Editing a minibinder against a Dietzia tautomerase-like protein

A protein surface that mixes acidic side chains with nonpolar ones poses a chemical problem: a binder has to cover the greasy parts without stripping water from charges it cannot pair. The site studied here, on a 4-oxalocrotonate tautomerase-like domain-containing protein from an unclassified Dietzia, was such a surface, built mostly from helices. All structures and binding outcomes described below were computed, and none was measured.

Target sequence: MPVAHVHLVAGTYPVERLEDLQAGITSLYCEVLSCPVDRVRVFVVEYPAGNVMSAGRPVTSHEDGAPYFTMRLLSGRPPEQARRLLEGVSNLLAEVLGYELATVRGELVEVDPAHWAIGGRVAADVRGAEIRARKDGGARR

Starting minibinder, 63 residues: SESEEEKERNKELFRKMLKEFREQLKKIAEAKSEEERRKLIEEFYRKLEEYRNQKNFWSFFRQ

Structure prediction before any mutation:
């Protein structure tokens, strides 16, 4: 874990833009959390035009888009990391896909390690020592 | 705040960084052996360290 989902109305942007966005979110996670790249998952969920409504109006094009993202990570990290992640993904969406920053919405959800599965095991059981070290004031690289 | 010229330079640096990370992550995904993959992951973190040391790099990710 960490995991990100980005919710977009399907657009006409080059496929490389979506890859750039996903690489940016992956790199941001690795930098801010000092976590192994192998732990990061990023999803882009595209919706047909008309399957998103914003401000009471159907979103029919990229320019009218109302991009939304969610980020999930295990609890026990300094609050500054959440701030950096929320700001960073918002800026990535604006710069990479051309959205106005003010239209971007997102949330970060901290997950209790007892409620997260890793390879069929509970995160509290396989990463407990690592999580405790983060609470004691040090993210490691 | 920063000049318009400086803001545009920082965006260009950001775009360059993003392309480099995209290419590096693709190499990692396409690695043919565990040894090659490990070396490419080490290079990825070296690139992160390089960019972390540039004063203006991470300011783009802050509002």
């Amino acid at each position: 874990m960490p995991v990100a989902h980005v919710h977009l109305v399907a657009g006409t942007y080059p496929v490389e833009r979506l890859e750039d966005l996903q690489a940016g979110i992956t790199s941001l996670y690795c930098e801010v959390l000092s976590c192994p790249v192998d732990r990061v998952r990023v999803f882009v969920v595209e919706y047909p035009a008309g399957n998103v409504m914003s401000a009471g109006r159907p979103v029919t094009s990229h320019e009218d888009g109302a991009p939304y993202f969610t980020m999930r990570l295990l609890s026990g990290r300094p609050p500054e990391q959440a701030r950096r992640l929320l700001e960073g993904v918002s800026n990535l969406l604006a710069e990479v896909l051309g959205y106005e920053l003010a239209t971007v919405r997102g949330e970060l959800v901290e997950v209790d390690p007892a409620h997260w599965a890793i390879g069929g095991r509970v995160a509290a059981d396989v990463r407990g020592a690592e999580i405790r070290a983060r609470k004691d004031g040090g993210a490691r690289r | 705040s920063e000049s318009e010229e400086e803001k545009e330079r920082n965006k260009e640096l950001f775009r360059k960084m993003l392309k480099e990370f995209r290419e590096q992550l693709k190499k990692i995904a396409e690695a043919k052996s565990e040894e090659e993959r490990r070396k490419l992951i080490e290079e990825f973190y070296r690139k992160l360290e390089e960019y972390r040391n540039q004063k203006n790099f991470w300011s783009f990710f802050r509002q």

Target residues are always labelled as such, and all others belong to the binder. At the start, binder helix 1 lay against target A23, L92 and E95, helix 2 against target C30, E31 and V37, and helix 3 against target E31, G88 and L92, among others. Each mutant was made from, and compared with, the best design so far, called the baseline.

1. With F44I, Y45F and F60Y, predicted binding to the target got far worse. In the baseline, F44 rested on target S27, C30 and V37, Y45 hydrogen-bonded to the backbone of target C35 and V37, and F60 met target N91 and E95. The mutant could not be placed reliably. Removing the Y45 hydroxyl was a plausible cost, but the edits could not be judged separately.

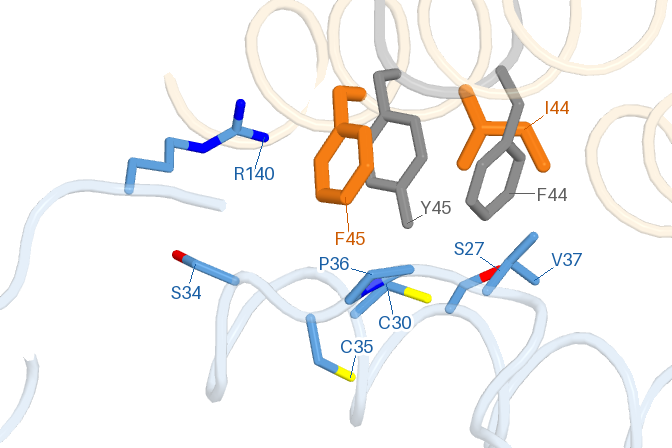
Y45F and F44I near target S27, C30, C35 and V37, with old side chains in gray, new ones in orange and target residues in blue. Only one of the repeated predictions is pictured each time, with dashes for its possible hydrogen bonds; the description keeps to bonds found in a majority of the models.

2. Introduced into this binder, W58M was a predicted improvement for binding. The tryptophan in helix 3 had leaned on target E31, whereas methionine reached target L28, V32 and R84. Neighbouring F57 also settled onto target S27, L28 and E31, although F21 left target S27. The slimmer, flexible side chain probably let this helix fit the nonpolar surface more closely. This mutant became the baseline.

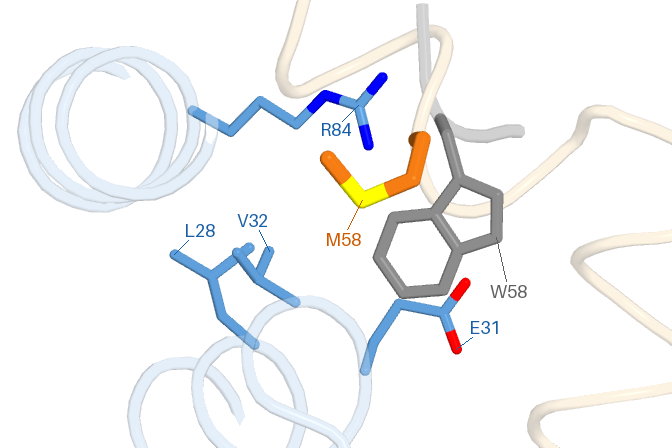
W58M beside target L28, E31, V32 and R84.

3. For R15L, L18I and S59E, the model returned essentially unaltered binding. R15 had only grazed target E95, and its replacement met target V96. I18 kept the leucine's contact with target L92 and added target D20 and G24, while position 59 stayed out of the interface. F57, however, lost target L28. The added contacts brought no clear net gain, and the edits were dropped.

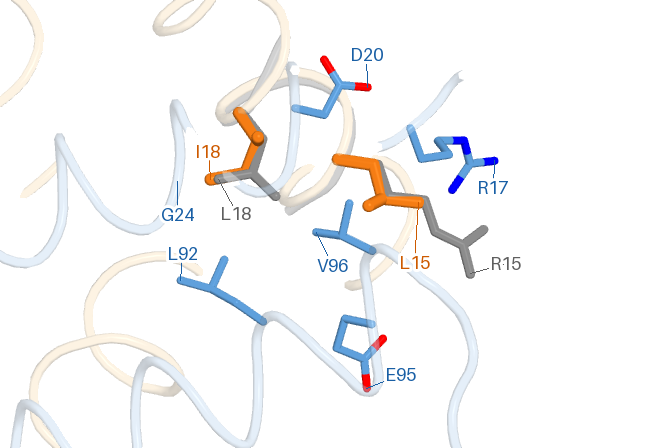
L18I and R15L with target D20, G24, L92, E95 and V96.

4. Upon F44Y, the complex was predicted to form about as readily. The tyrosine in helix 2 kept target S27 and V37 and hydrogen-bonded to that serine, but gave up target C30. F57 and M58 both lost target L28. A new hydrogen bond must repay the cost of displacing water, and here gains and losses seemed to cancel. The baseline kept F44.

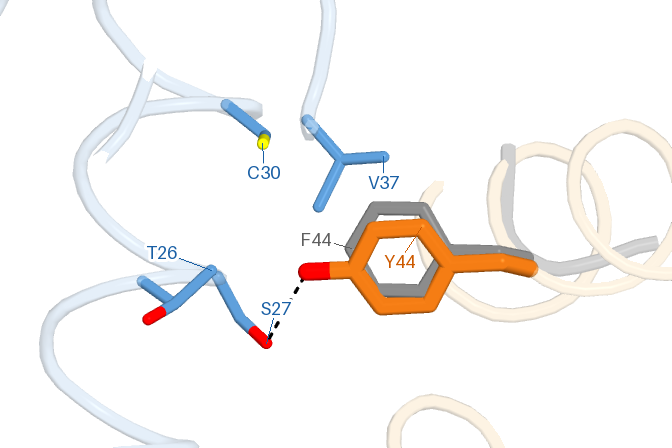
F44Y among target T26, S27, C30 and V37.

5. The binder with R15K, L48H and R52H was expected to bind far less avidly than the baseline. R52 had formed a salt bridge with target E31, while L48 lightly brushed target S27, C30 and E31, and R15 brushed target E95. No dependable arrangement emerged for the mutant. Histidine, shorter than arginine and mostly uncharged, would probably sustain that bridge poorly, though R52H was not tested alone.

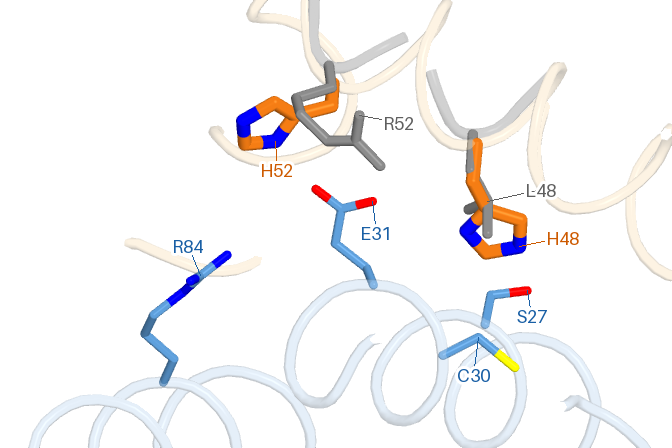
L48H and R52H near target S27, C30, E31 and R84.

6. Following L48M, M58L and F61T, the target was predicted to be bound far worse than by the baseline. M48 sat more firmly on target S27, C30 and E31, but neither L58 nor T61 held a lasting contact. M58 had covered target L28, V32 and R84, and F61 target L28, G88 and L92. Loosening helix 3 likely outweighed anything gained in helix 2.

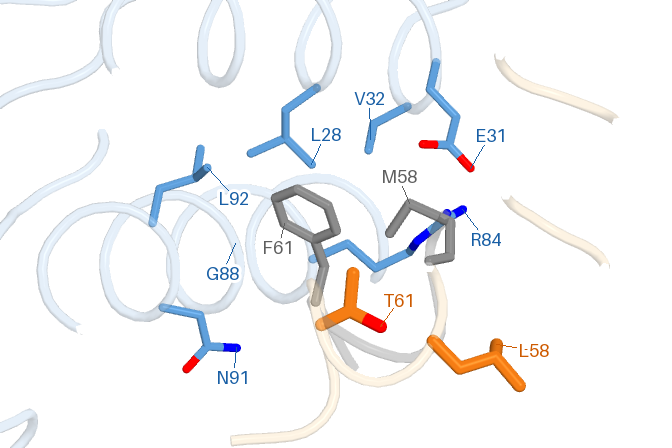
F61T and M58L with target L28, V32, R84, G88 and L92.

7. When it came to F60H, computed binding got worse. F60 had no persistent target contact in this baseline, and histidine merely skimmed target N91. Elsewhere, F21 regained target S27. These contacts did not explain the decline, and the edit was discarded.

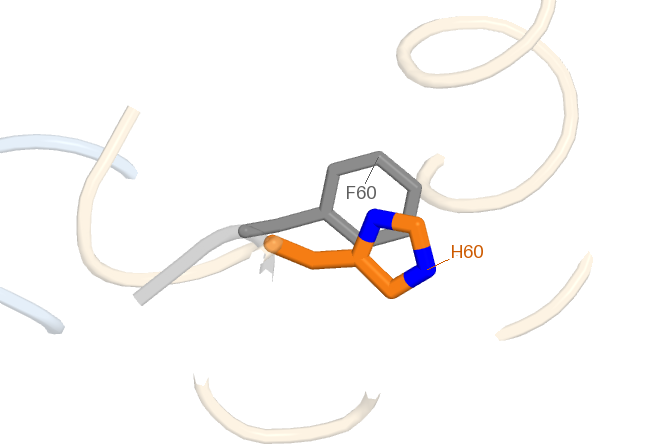
F60H, with no target residue near enough to be drawn.

8. Introduced together, F44N, R52E and F57S were a large setback for predicted binding. They removed the F44 ring from target S27, C30 and V37, removed the F57 ring from target S27, L28 and E31, and put an acid where R52 had paired with target E31. The mutant's position on the target was uncertain. Lost nonpolar burial and charge repulsion could each have contributed.

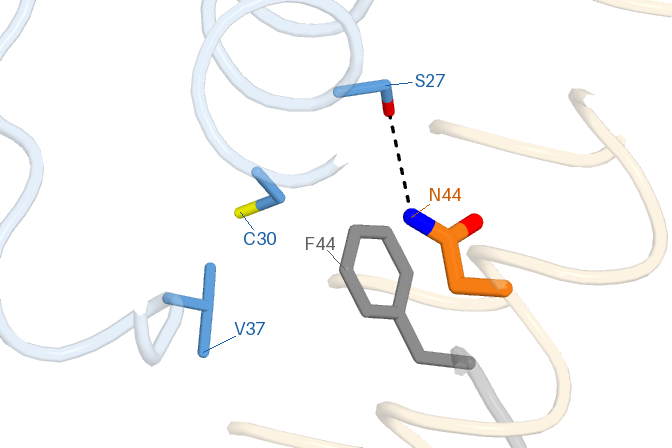
F44N beside target S27, C30 and V37.

9. For R9E, L48M and M58W, the model gave greatly impaired binding. Position 9 stayed clear of the target, and M48 again met target S27, C30 and E31. The restored tryptophan touched target E31, V32 and R84 but missed target L28, and F57 lost target S27 and L28. This echoed the preference for methionine seen in mutant 2, although the other edits may have added to the loss.

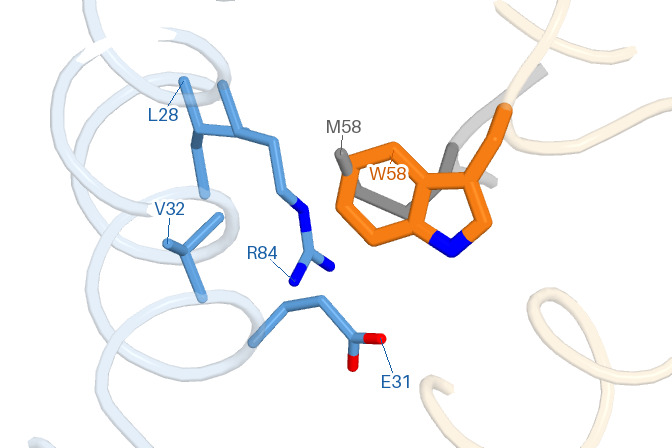
M58W among target L28, E31, V32 and R84.

10. Upon Y45M, the modelled complex formed far less readily. Y45 in helix 2 had lain against target C30 and hydrogen-bonded to the backbone of target C35 and V37. Methionine made only glancing contact with target C30 and C35, and M58 slipped off target L28 and V32. The exposed target backbone apparently suited a hydroxyl held out on a rigid ring.

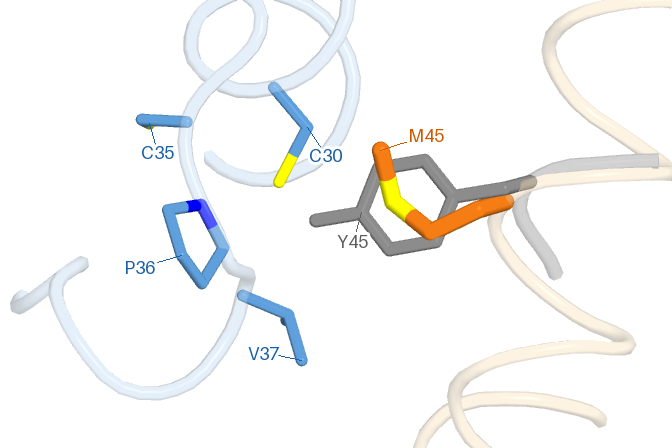
Y45M near target C30, C35, P36 and V37.

11. The binder with F14L, L25F and F60A was expected to bind more avidly than the baseline. In helix 1, L14 preserved the contacts with target L92 and E95, while F25 kept target A23 and T26 and extended to target V37. A60, like F60, held no lasting contact. F21 regained target S27, though Y45 lost its bond to target C35 and M58 lost target V32. The longer reach of F25 was one possible explanation, but no mutant isolated it. All three edits joined W58M in the baseline.

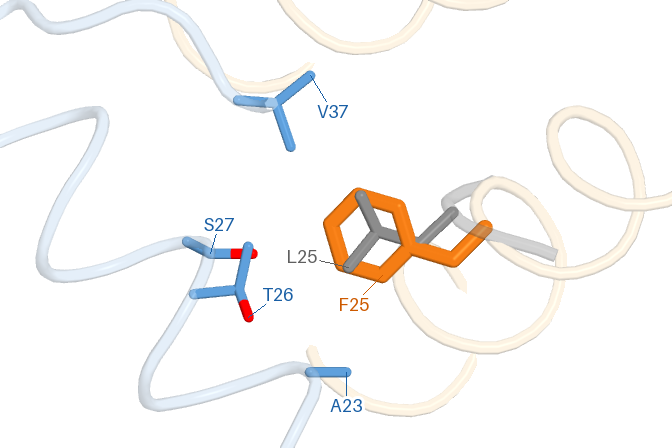
L25F with target A23, T26, S27 and V37.

12. Following L48F, the target was predicted to be held far more weakly than by the new baseline. Leucine had touched target C30, and phenylalanine added target E31. However, R52 no longer nestled against that glutamate, and F57 lost target S27 and L28. The bulky ring seemed to gain its contact by crowding its neighbours.

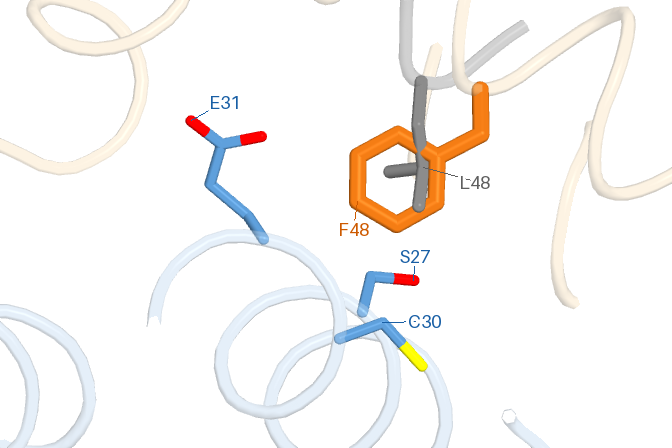
L48F beside target S27, C30 and E31.

13. With F57P, predicted binding got far worse. F57 had covered target S27, L28 and E31, whereas proline engaged nothing consistently. F61 shifted toward target S27 and E31, leaving target G88 and losing its backbone hydrogen bond to target N91. Proline lacks both the aromatic ring and a backbone NH, so it may have disturbed the seating of helix 3 as well.

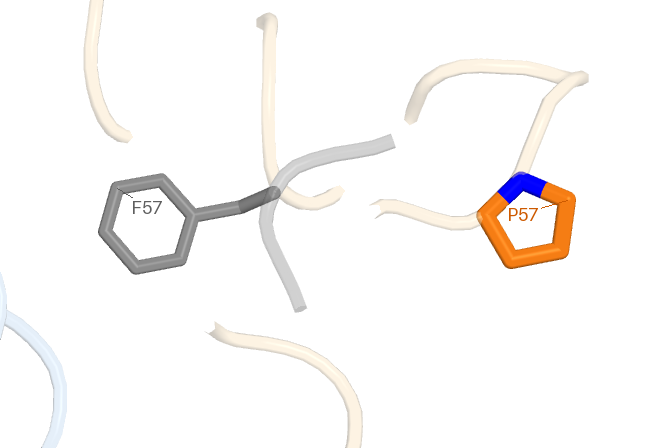
F57P, with the old binder overlaid on the new pose and no target residue close enough to show.

14. Introduced into this binder, E30N was a neutral change for computed binding. Neither side chain at this helix 1 position made lasting contact with the target. A salt bridge appeared between K26 and target E19 without evident benefit, and the baseline kept E30.

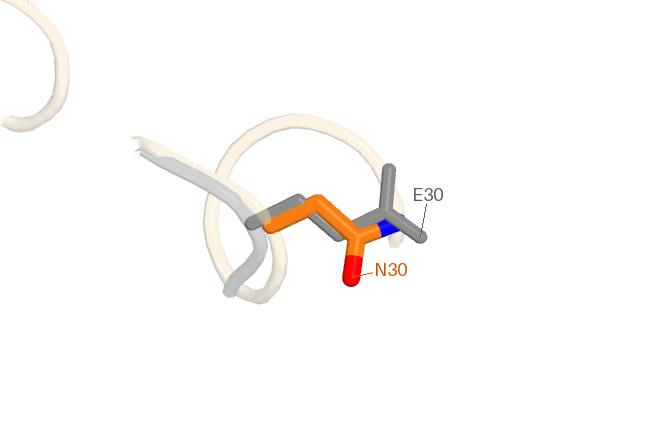
E30N, with no target residue within drawing range.

15. For K11R, the model showed binding much as before. Lysine in helix 1 had rested against target E95, and arginine kept that contact while adding a salt bridge. Ion pairs compete with solvation by water, which may be why this one earned little. The edit was not carried forward.

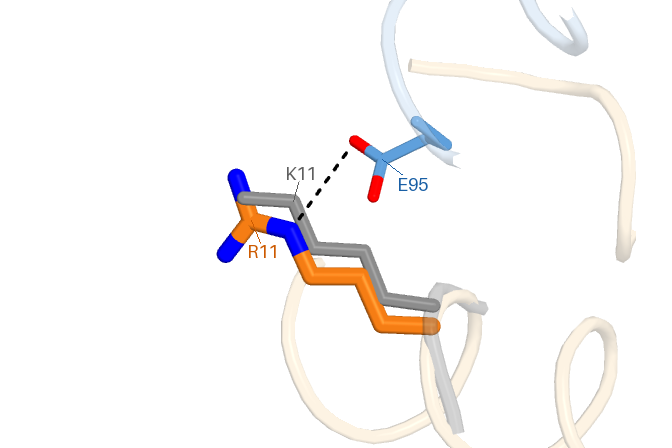
K11R next to target E95.

16. Upon K19R, S33G and F61L, the complex was predicted to form less readily. R19 lost the lysine's faint touch on target D20, and loop position 33 stayed outside the interface. L61 retained target L92 and the backbone hydrogen bond to target N91, but no longer reached target L28 or G88. L14 also lost target L92. The smaller side chain at 61 was a likely cause, though its effect was not separated from the others.

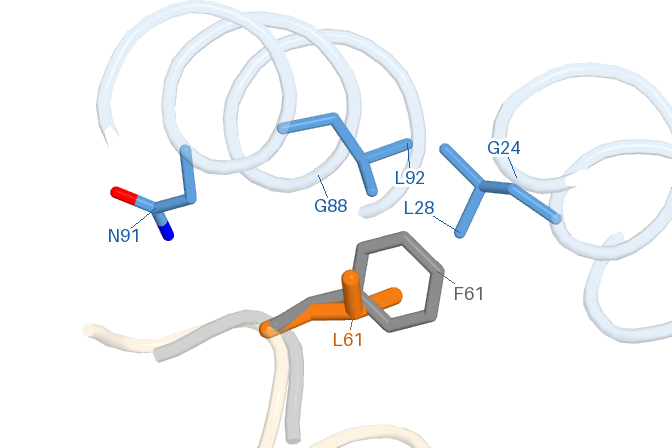
F61L among target G24, L28, G88, N91 and L92.

17. The binder with F21A was expected to bind less avidly than the baseline. The helix 1 ring had lain on target S27, while alanine scarcely reached target A23 and S27. R22 also lost its packing against target E16, and M58 lost target L28. These wider losses suggested that F21 helped support the surrounding interface.

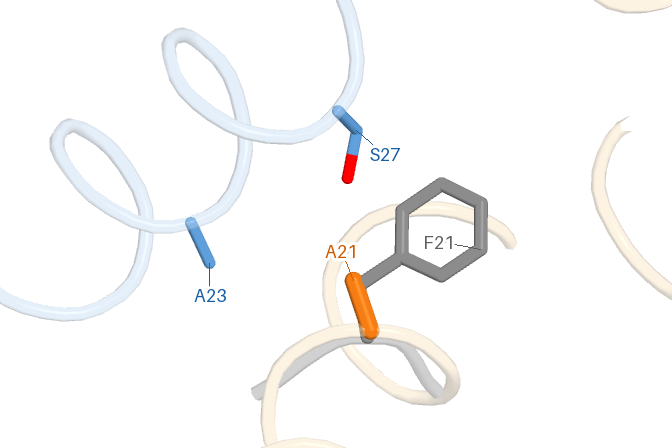
F21A near target A23 and S27.

18. Following Q54K, F57P and S59E, the target was bound far worse in the model than by the baseline. Positions 54 and 59 had no stable target contact before or after. Proline again gave up target S27, L28 and E31, and F61 came away from target G88 and L92. Given mutant 13, F57P was probably enough to account for the loss.

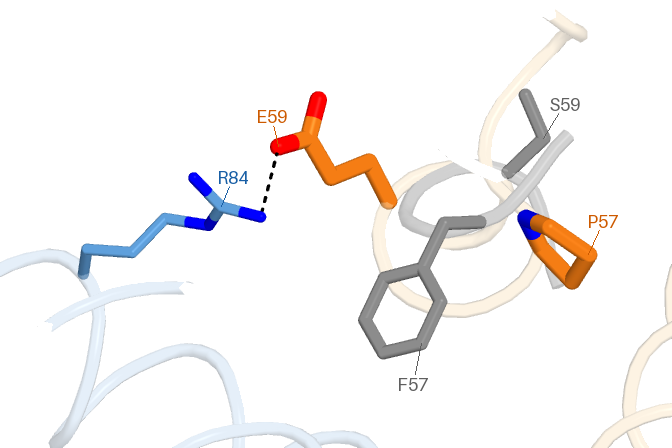
F57P and S59E near target R84, with the old binder overlaid on the new pose.

19. When it came to L18Y, predicted binding got far worse. L18 in helix 1 had fitted against target D20 and L92, and the mutant yielded no trustworthy model of the complex. Tyrosine may have been too large or too polar for that space, since the isoleucine in mutant 3, similar in size to leucine, had been tolerated.

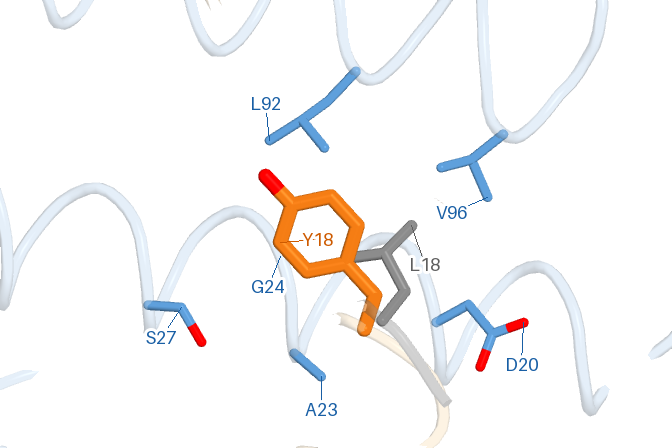
L18Y with target D20, A23, G24, S27, L92 and V96.

The best design overall was mutant 11, carrying F14L, L25F, W58M and F60A. It was predicted to bind far better than the starting design, and its interface was modelled with confidence.

Final sequence: SESEEEKERNKELLRKMLKEFREQFKKIAEAKSEEERRKLIEEFYRKLEEYRNQKNFMSAFRQ

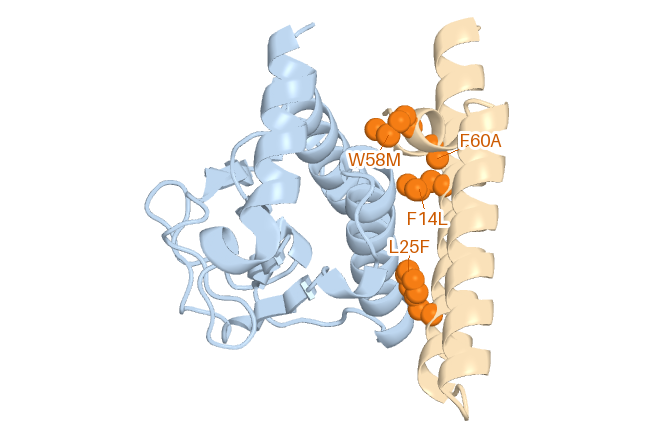
The whole final complex, with the target in pale blue, the binder in pale orange and side chains that differ from the start as orange spheres.

For this target, the predictions favored closely fitted nonpolar side chains on all three binder helices. In helix 3, F57, a flexible M58 and F61 gathered around target L28. In helix 2, the favored set was an aromatic ring at 44, either phenylalanine or tyrosine, a tyrosine at 45 to bond with the backbone of target V37, and leucine at 48. Helix 1 was best served by an aliphatic residue at 18 and a ring at 21, while L14 and F25 were supported only as a package with A60. Arginines paired with the surrounding acids, R22 with target E16 and D20, R37 with target D38 and R52 with target E31, though none was tested alone.

The predictions argued against proline at 57, tryptophan at 58, histidine at 60, methionine at 45, alanine at 21 and aromatic bulk at 18 or 48. Less directly, they disfavored shrinking 44 or 61 and replacing R52. Extra salt bridges or hydrogen bonds did little for predicted binding, so the designs to favor were those that kept the existing nonpolar fit intact.